A lone tryptophan sits on a strand of the VRR-NUC domain protein, in a site where hydrophobic strand residues lie alongside a helix and several loops. That site was the target for an 86-residue helical minibinder. All structures and effects on binding described here were inferred by computation, and none was observed in an experiment.

Target sequence: MKKSEREIDAYLVKSVKNKNGLCMKWTSPGNAGVPDRIVIVPGGDVYFVELKAEGKRENLSPLQRNFIDKLKNLNCDVRVIASFQEVDKFIEEGMPK

Starting binder, the first baseline: MTLEKAKKILLAVGAAEAGTPDPKEIFNAAKRIYDRFSKLDTEEEFDKYAKELIKKFIKNGVKGMSEDDQQVLFNILKEAWKEIKQ

Structure prediction before any mutation:
């Protein structure tokens, strides 16, 4: 069964919290295109994370694509995560051991 | 903590404070915070500014931070400030 965006979001939040990180919901009323989460880990690394339902990884709006590209041009680490496996990989790569 | 990581932390906080998808406004917000950090000379001055900054961050851009989450962010910001002051 493919996981919903909500299920993947909840899994990300739990996984980050288990590693003593911050997984904060970014709210921007009336502003489309901002990533769903800002993740800050012990040691100070920062990630902007966009969540998508499994199988919908490429379903980014034009505003989302544009904003993600601009963050990347500012050398921000921006991830699009669309499965539990991708969350696990993100945690392994981005969290302190 | 490195200066590059410190700047990225301030970019994240600036993005949340600005509440806009405009990269120029995000960069300008981050630069304002960086410039302010560079002018804070004592931990007392830093503590006061950082608490106000976190309060704005929660009010304007990020919801649902527990007191523990706020303390983690405060500690991370202090490490970034010390790196900038080096």
């Amino acid at each position: 069964m493919k996981k919903s965006e909500r299920e993947i979001d909840a899994y990300l939040v739990k996984s980050v919290k288990n590693k003593n990180g911050l997984c904060m919901k970014w709210t921007s009323p009336g502003n489309a295109g901002v990533p769903d989460r800002i993740v800050i880990v012990p040691g100070g690394d920062v990630y902007f994370v966009e969540l998508k339902a499994e199988g919908k990884r490429e379903n980014l709006s034009p505003l989302q694509r544009n904003f993600i590209d601009k963050l990347k041009n500012l050398n921000c680490d921006v991830r699009v995560i669309a499965s539990f496996q991708e969350v696990d990989k993100f945690i392994e790569e981005g969290m302190p051991k | 903590m490195t200066l590059e990581k410190a700047k990225k932390i301030l970019l994240a906080v600036g993005a949340a404070e600005a509440g806009t998808p405009d990269p120029k406004e995000i960069f300008n917000a981050a630069k304002r915070i960086y410039d302010r950090f560079s002018k804070l000379d004592t931990e007392e001055e830093f503590d006061k500014y950082a608490k106000e900054l976190i309060k704005k961050f929660i009010k304007n851009g990020v919801k649902g931070m527990s007191e523990d989450d706020q303390q983690v962010l405060f500690n991370i910001l202090k490490e970034a400030w010390k790196e900038i002051k080096q």

The first design paired Met1→Arg with Leu73→Ala, and the modelled interface deteriorated sharply. The binder's N-terminal Met1 had grazed target Gly43 and Gly44, while Leu73, on helix 4, had rested against target Leu22. The variant could not be placed reliably, so lost hydrophobic packing is only a plausible explanation.

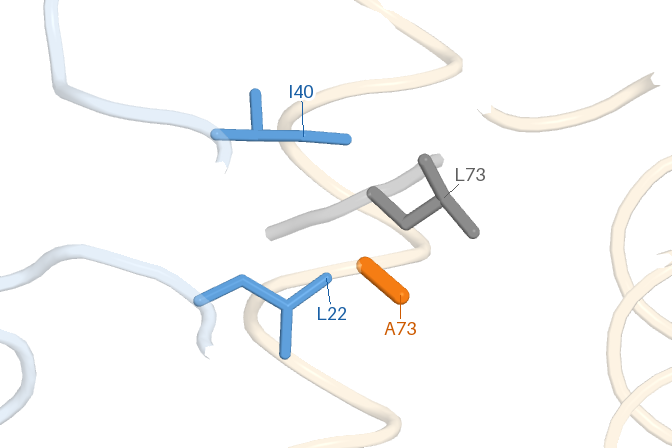
Leu73→Ala, with the old side chain in gray, the new one in orange, and target Leu22 and Ile40 in blue. Each close-up shows one of several predicted models, with close polar atoms joined by dashes; only those that persist from model to model count as bonds in the text.

With Ala12→Leu in helix 1, the binder was predicted to bind worse. Alanine had just reached target Ile38, Val46 and Phe48. The leucine variant gave no trustworthy arrangement, perhaps because there was little room against those strands.

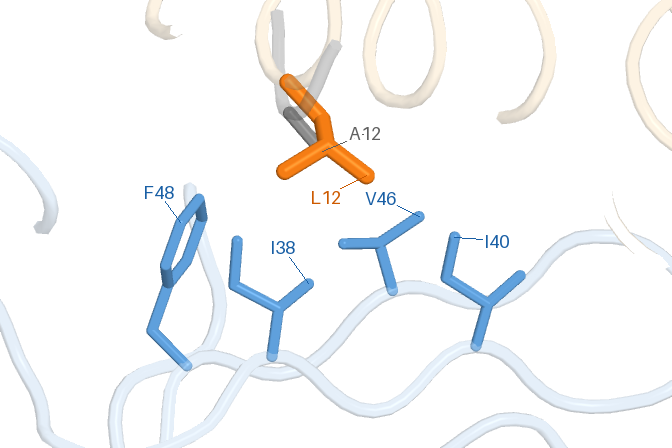
Ala12→Leu beside target Ile38, Ile40, Val46 and Phe48.

Phe27→Gln, in helix 2, made the modelled interaction stronger. Phenylalanine had made no consistent contact, whereas glutamine lay against target Leu74. Its methylenes can pack while its amide stays solvated, which may suit this spot. This design became the baseline.

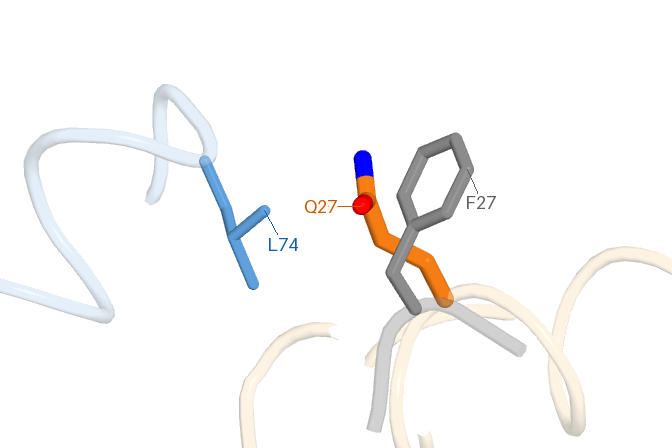
Phe27→Gln with target Leu74.

When Lys8→Val and Met65→Ala were combined, the modelled interface deteriorated. In helix 1, valine kept the lysine's contact with target Val46 but lost both its packing against Asn75 and its hydrogen bond to that residue's backbone. Shortening loop residue 65 removed a contact with target Met24, and binder Gly61 lost its backbone pairing with target Thr27. Either substitution could have been responsible.

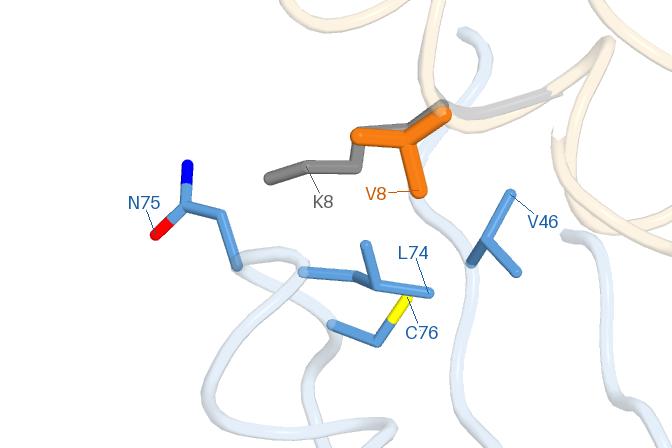
Lys8→Val near target Val46, Leu74, Asn75 and Cys76.

A design carrying Lys63→Glu and Asp69→Leu was predicted to bind worse. Binder loop residue Lys63 had paired with the backbone of target Lys25 and leaned on Thr27. Glutamate only brushed Lys25, and the neighboring hydrogen bonds from binder Gly61 to Thr27 disappeared. On helix 4, leucine touched target Leu22 as aspartate had, so the disturbed loop seems the likelier cause.

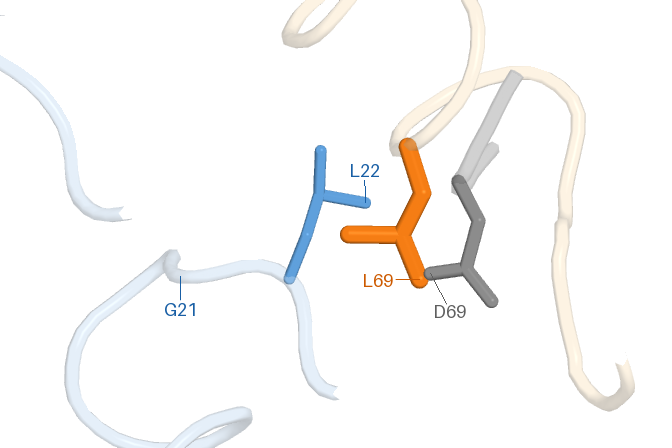
Asp69→Leu beside target Gly21 and Leu22.

Leu73→Val on its own made the modelled interaction much weaker. Leucine had packed against target Leu22, and with valine no dependable binding mode emerged. Valine is also hydrophobic, but its shorter reach and lower preference for helices may both have counted against it.

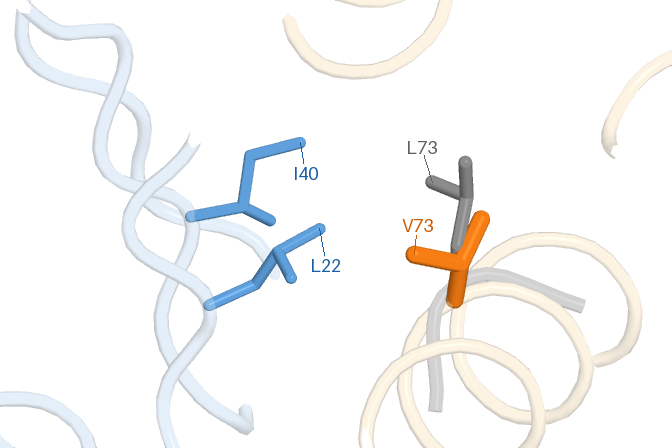
Leu73→Val with target Leu22 and Ile40.

With Ala12→Val and Phe57→Tyr together, the modelled interface deteriorated. Valine turned alanine's glancing contacts with target Ile38 and Val46 into packing, and tyrosine on helix 3 retained the contact with target Met24. However, binder Val62 and Lys63 lost their hold on target Lys25, and binder Lys8 left Val46. The local gain may have cost the fit elsewhere, though neither substitution was isolated.

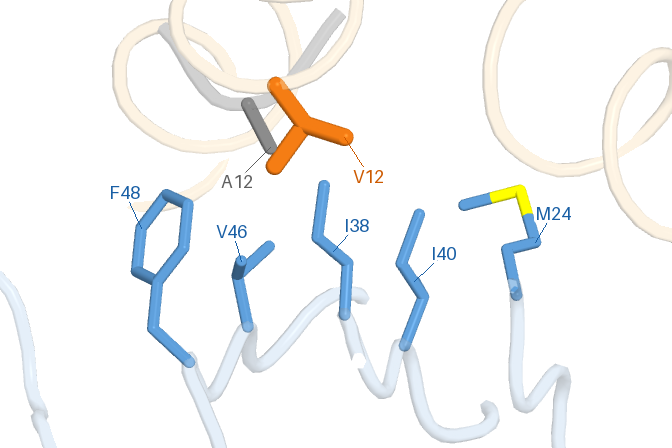
Ala12→Val among target Met24, Ile38, Ile40, Val46 and Phe48.

Ile9→Phe, in helix 1, gave a weaker modelled interaction. Isoleucine had sat on target Gly44 and Val46, and the ring exchanged Gly44 for Ile40. Binder Ala15 gained target Phe48, but binder Met1 and Lys5 came off Gly44, and Lys8 off Val46. The extra bulk probably shifted the start of the helix.

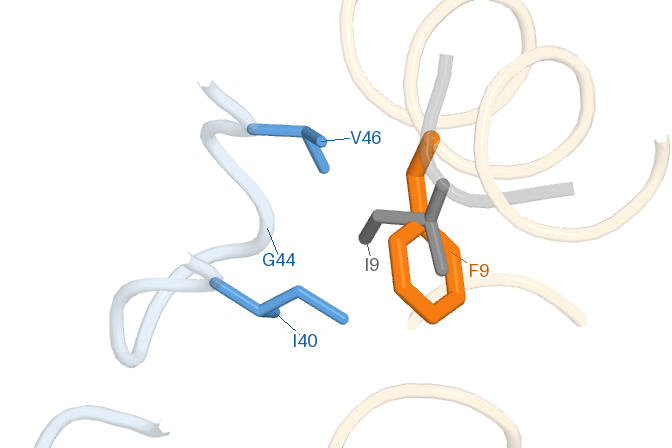
Ile9→Phe against target Ile40, Gly44 and Val46.

Thr42→Asn left predicted binding essentially unchanged. Neither side chain in this binder loop engaged the target consistently, and although binder Lys8 lost its contact with target Val46, there was no evident cost. The substitution was not kept.

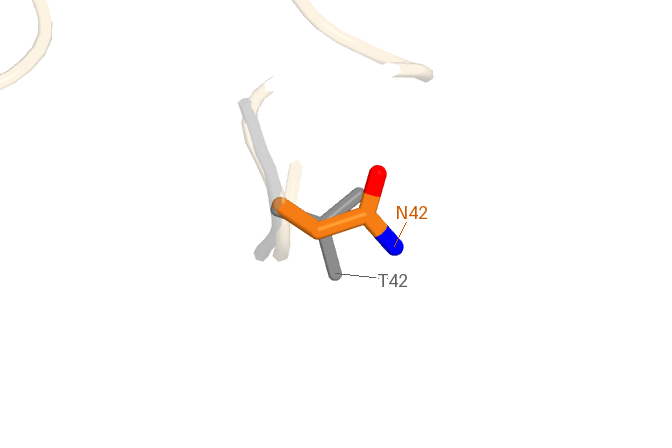
Thr42→Asn, with no target residue close enough to draw.

The Ala12→Tyr design was predicted to bind worse. Tyrosine reached far beyond alanine, contacting target Ile38, Val46, Tyr47, Phe48 and Cys76 and hydrogen-bonding to the backbones of Val46 and Asp77. Meanwhile, binder Val62 and Val72 lost target Lys25 and Leu22, respectively. Taken with the leucine and valine designs, this suggests that a small residue here lets the rest of the binder settle.

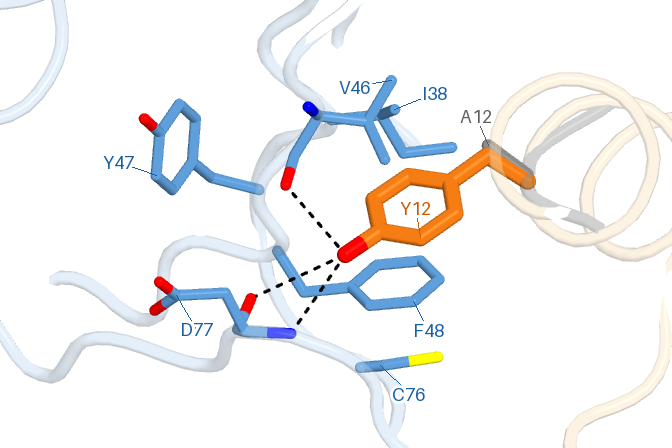
Ala12→Tyr among target Ile38, Val46, Tyr47, Phe48, Cys76 and Asp77.

After Met1→Ala, the modelled interaction got weaker. Methionine had rested on target Gly44 in the baseline, while alanine found no stable partner. Binder Lys5 also left Gly44, and binder Lys8 stopped packing against target Val46 and Asn75, so the long terminal side chain may help seat helix 1.

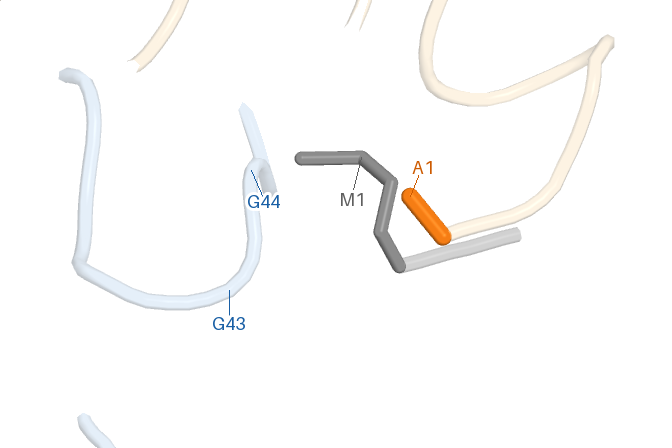
Met1→Ala near target Gly43 and Gly44.

Ile9→Tyr caused the modelled interface to deteriorate. Like phenylalanine, tyrosine traded packing on target Gly44 for Ile40 while keeping Val46, and it added hydrogen bonds to the Val41 and Gly44 backbones. These apparently did not compensate for losing the salt bridge from binder Lys5 to target Asp45, along with packing by binder Met1 and Lys8.

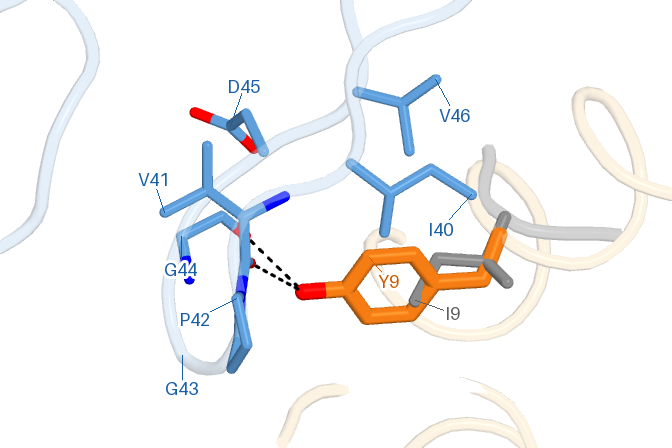
Ile9→Tyr along the target segment from Ile40 to Val46.

Combining Lys5→Glu with Leu73→Phe produced a design predicted to bind far worse. On helix 1, the salt bridge to target Asp45 gave way to neighboring negative charges, and binder Lys8 lost its hydrogen bond to target Asn75. Phenylalanine still contacted target Leu22. Charge repulsion is the natural suspect, although the larger ring may have contributed.

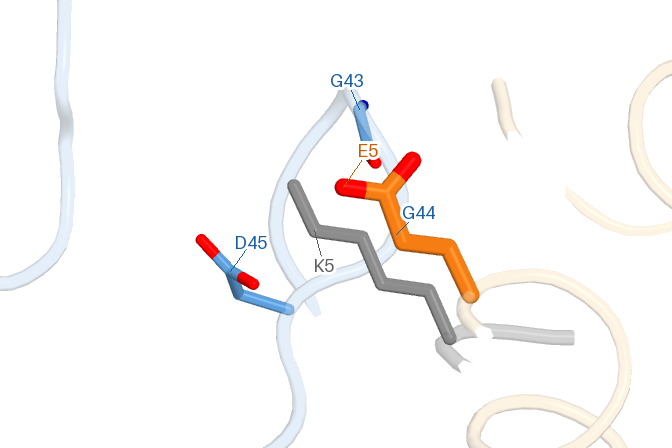
Lys5→Glu beside target Gly43, Gly44 and Asp45.

With the loop substitutions Pro21→Ser and Val62→Ser, the modelled interaction stayed about the same. Ser21 kept proline's contact with target Phe67 and replaced packing against Asn31 with hydrogen bonds. Ser62 lost target Met24 and only skimmed Lys25, while binder Lys63 lost its links to Lys25 and Thr27. Gains and losses may have cancelled, and the baseline was retained.

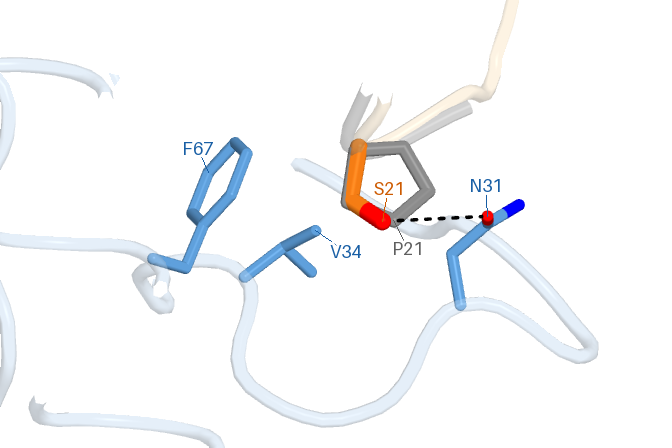
Pro21→Ser with target Asn31, Val34 and Phe67.

Ile9→Ala weakened the modelled interaction. The methyl group scarcely reached target Gly44 and Val46, where isoleucine had packed, and binder Met1 and Lys8 lost contacts too. The position appeared to be sensitive to too little volume as well as too much.

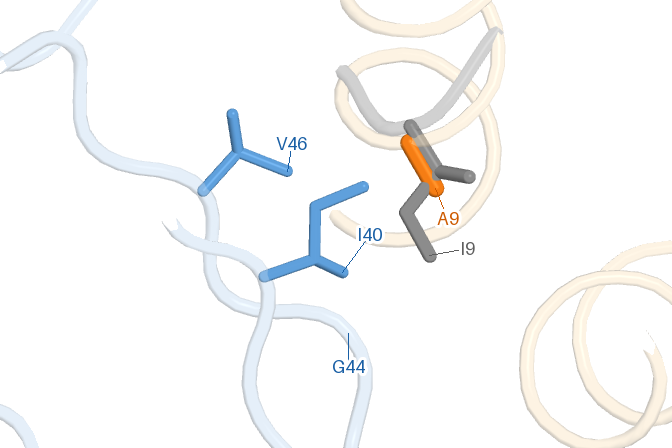
Ile9→Ala near target Ile40, Gly44 and Val46.

Glu25→Phe, in helix 2, made no appreciable difference to predicted binding. Neither residue held a target contact, so the added hydrophobic surface apparently went unused. Elsewhere, binder Ile26 gained target Leu74 and binder Lys8 lost target Val46. The baseline stood.

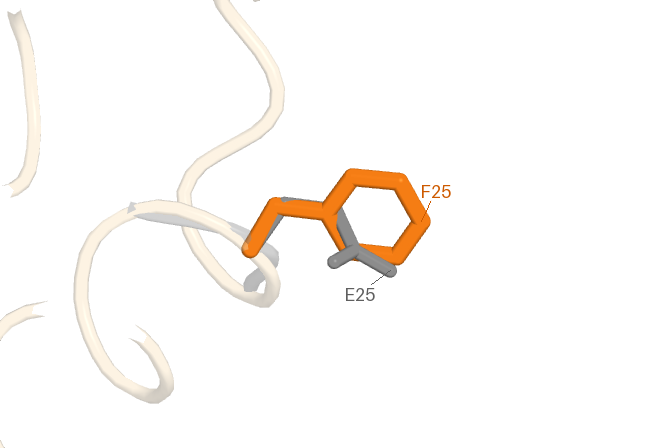
Glu25→Phe, with no target residue within drawing distance.

With Ile9→Val, the modelled interface improved. Valine kept target Gly44 but gave up Val46, and binder Lys8 stopped packing against target Asn75. In exchange, binder Met1 settled on target Gly43 and binder Ile76 reached target Pro42. Removing one carbon may have let this target loop approach more closely without leaving the gap that alanine would. This design, which also carried Gln27, became the baseline.

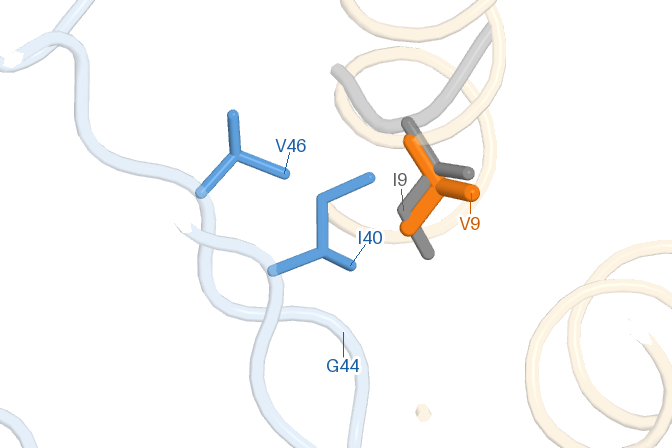
Ile9→Val beside target Ile40, Gly44 and Val46.

Pro23→Leu together with Leu73→Trp was predicted to bind worse. In helix 2, leucine preserved proline's contacts with target Lys70 and Leu74, while tryptophan extended from target Leu22 to Met24 and Ile40. Binder Lys8 gained target Cys76 but lost its hydrogen bond to Asn75, and binder Ala12 came off target Val46. Added bulk at either position may have altered how the binder sat.

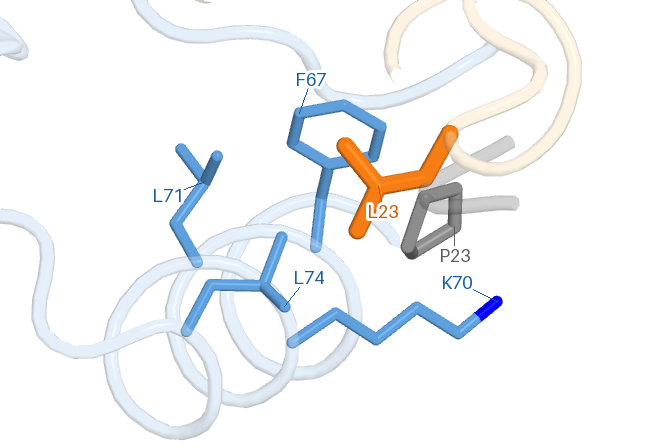
Pro23→Leu facing target Phe67, Lys70, Leu71 and Leu74.

When Leu11→Phe was paired with Phe57→Met, the modelled interaction got much stronger. On helix 1, leucine had only grazed target Leu74 and Cys76. Phenylalanine packed against both and also reached Phe48 and Leu71, spanning hydrophobic surface between strand and helix. Methionine maintained the contact with target Met24. Binder Pro21, Pro23 and Met65 gained target Ala32, Phe67 and Leu22, respectively, while some packing on target Gly44 and Val46 was lost. The new ring offers the most visible explanation, but the substitutions were not tested separately, and both were kept.

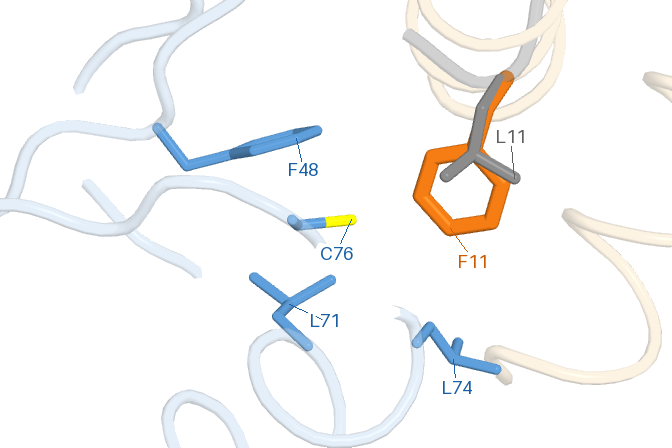
Leu11→Phe among target Phe48, Leu71, Leu74 and Cys76.

That design was the best overall. It carried Ile9→Val, Leu11→Phe, Phe27→Gln and Phe57→Met, and was predicted to bind far better than the starting binder.

Final sequence: MTLEKAKKVLFAVGAAEAGTPDPKEIQNAAKRIYDRFSKLDTEEEFDKYAKELIKKMIKNGVKGMSEDDQQVLFNILKEAWKEIKQ

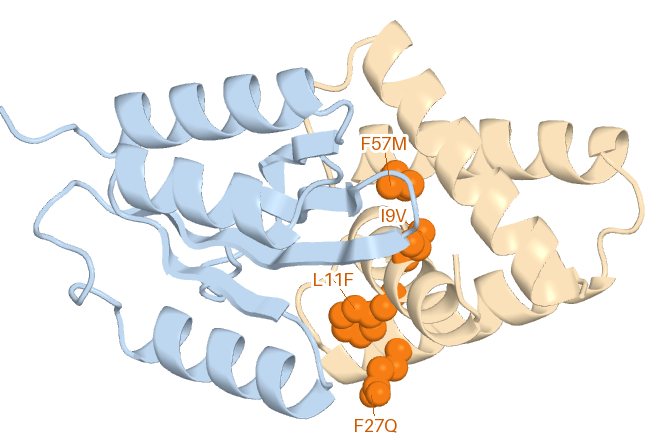
The final complex, with the target in pale blue, the binder in pale orange, and side chains that differ from the start as orange spheres.

Against this target, the predictions favored carefully sized hydrophobic side chains along binder helix 1. That meant a compact valine at position 9, alanine at 12, and phenylalanine at 11 facing target Phe48, Leu71, Leu74 and Cys76, the last in combination with methionine at 57 on target Met24. Binder Ala15 and Ile26 covered the target's Trp26, though neither was varied. Glutamine was preferred to phenylalanine at binder position 27, beside target Leu74. Leucine was favored at 73, against target Leu22, since every design that replaced it fared worse, although only valine was tested alone.

Around this core, the better models kept binder Met1 on the target's glycine-containing loop, a positive Lys5 opposite target Asp45, and Lys8 bonded to the backbone of target Asn75. They also preserved the backbone pairing of binder Gly61 and Lys63 with target Thr27 and Lys25. The predictions argued against aromatic residues or alanine at binder position 9, larger residues at 12, a shorter side chain at 73 and, probably, a negative charge at 5. New local contacts often failed to improve predicted binding when they came at the expense of this surrounding network.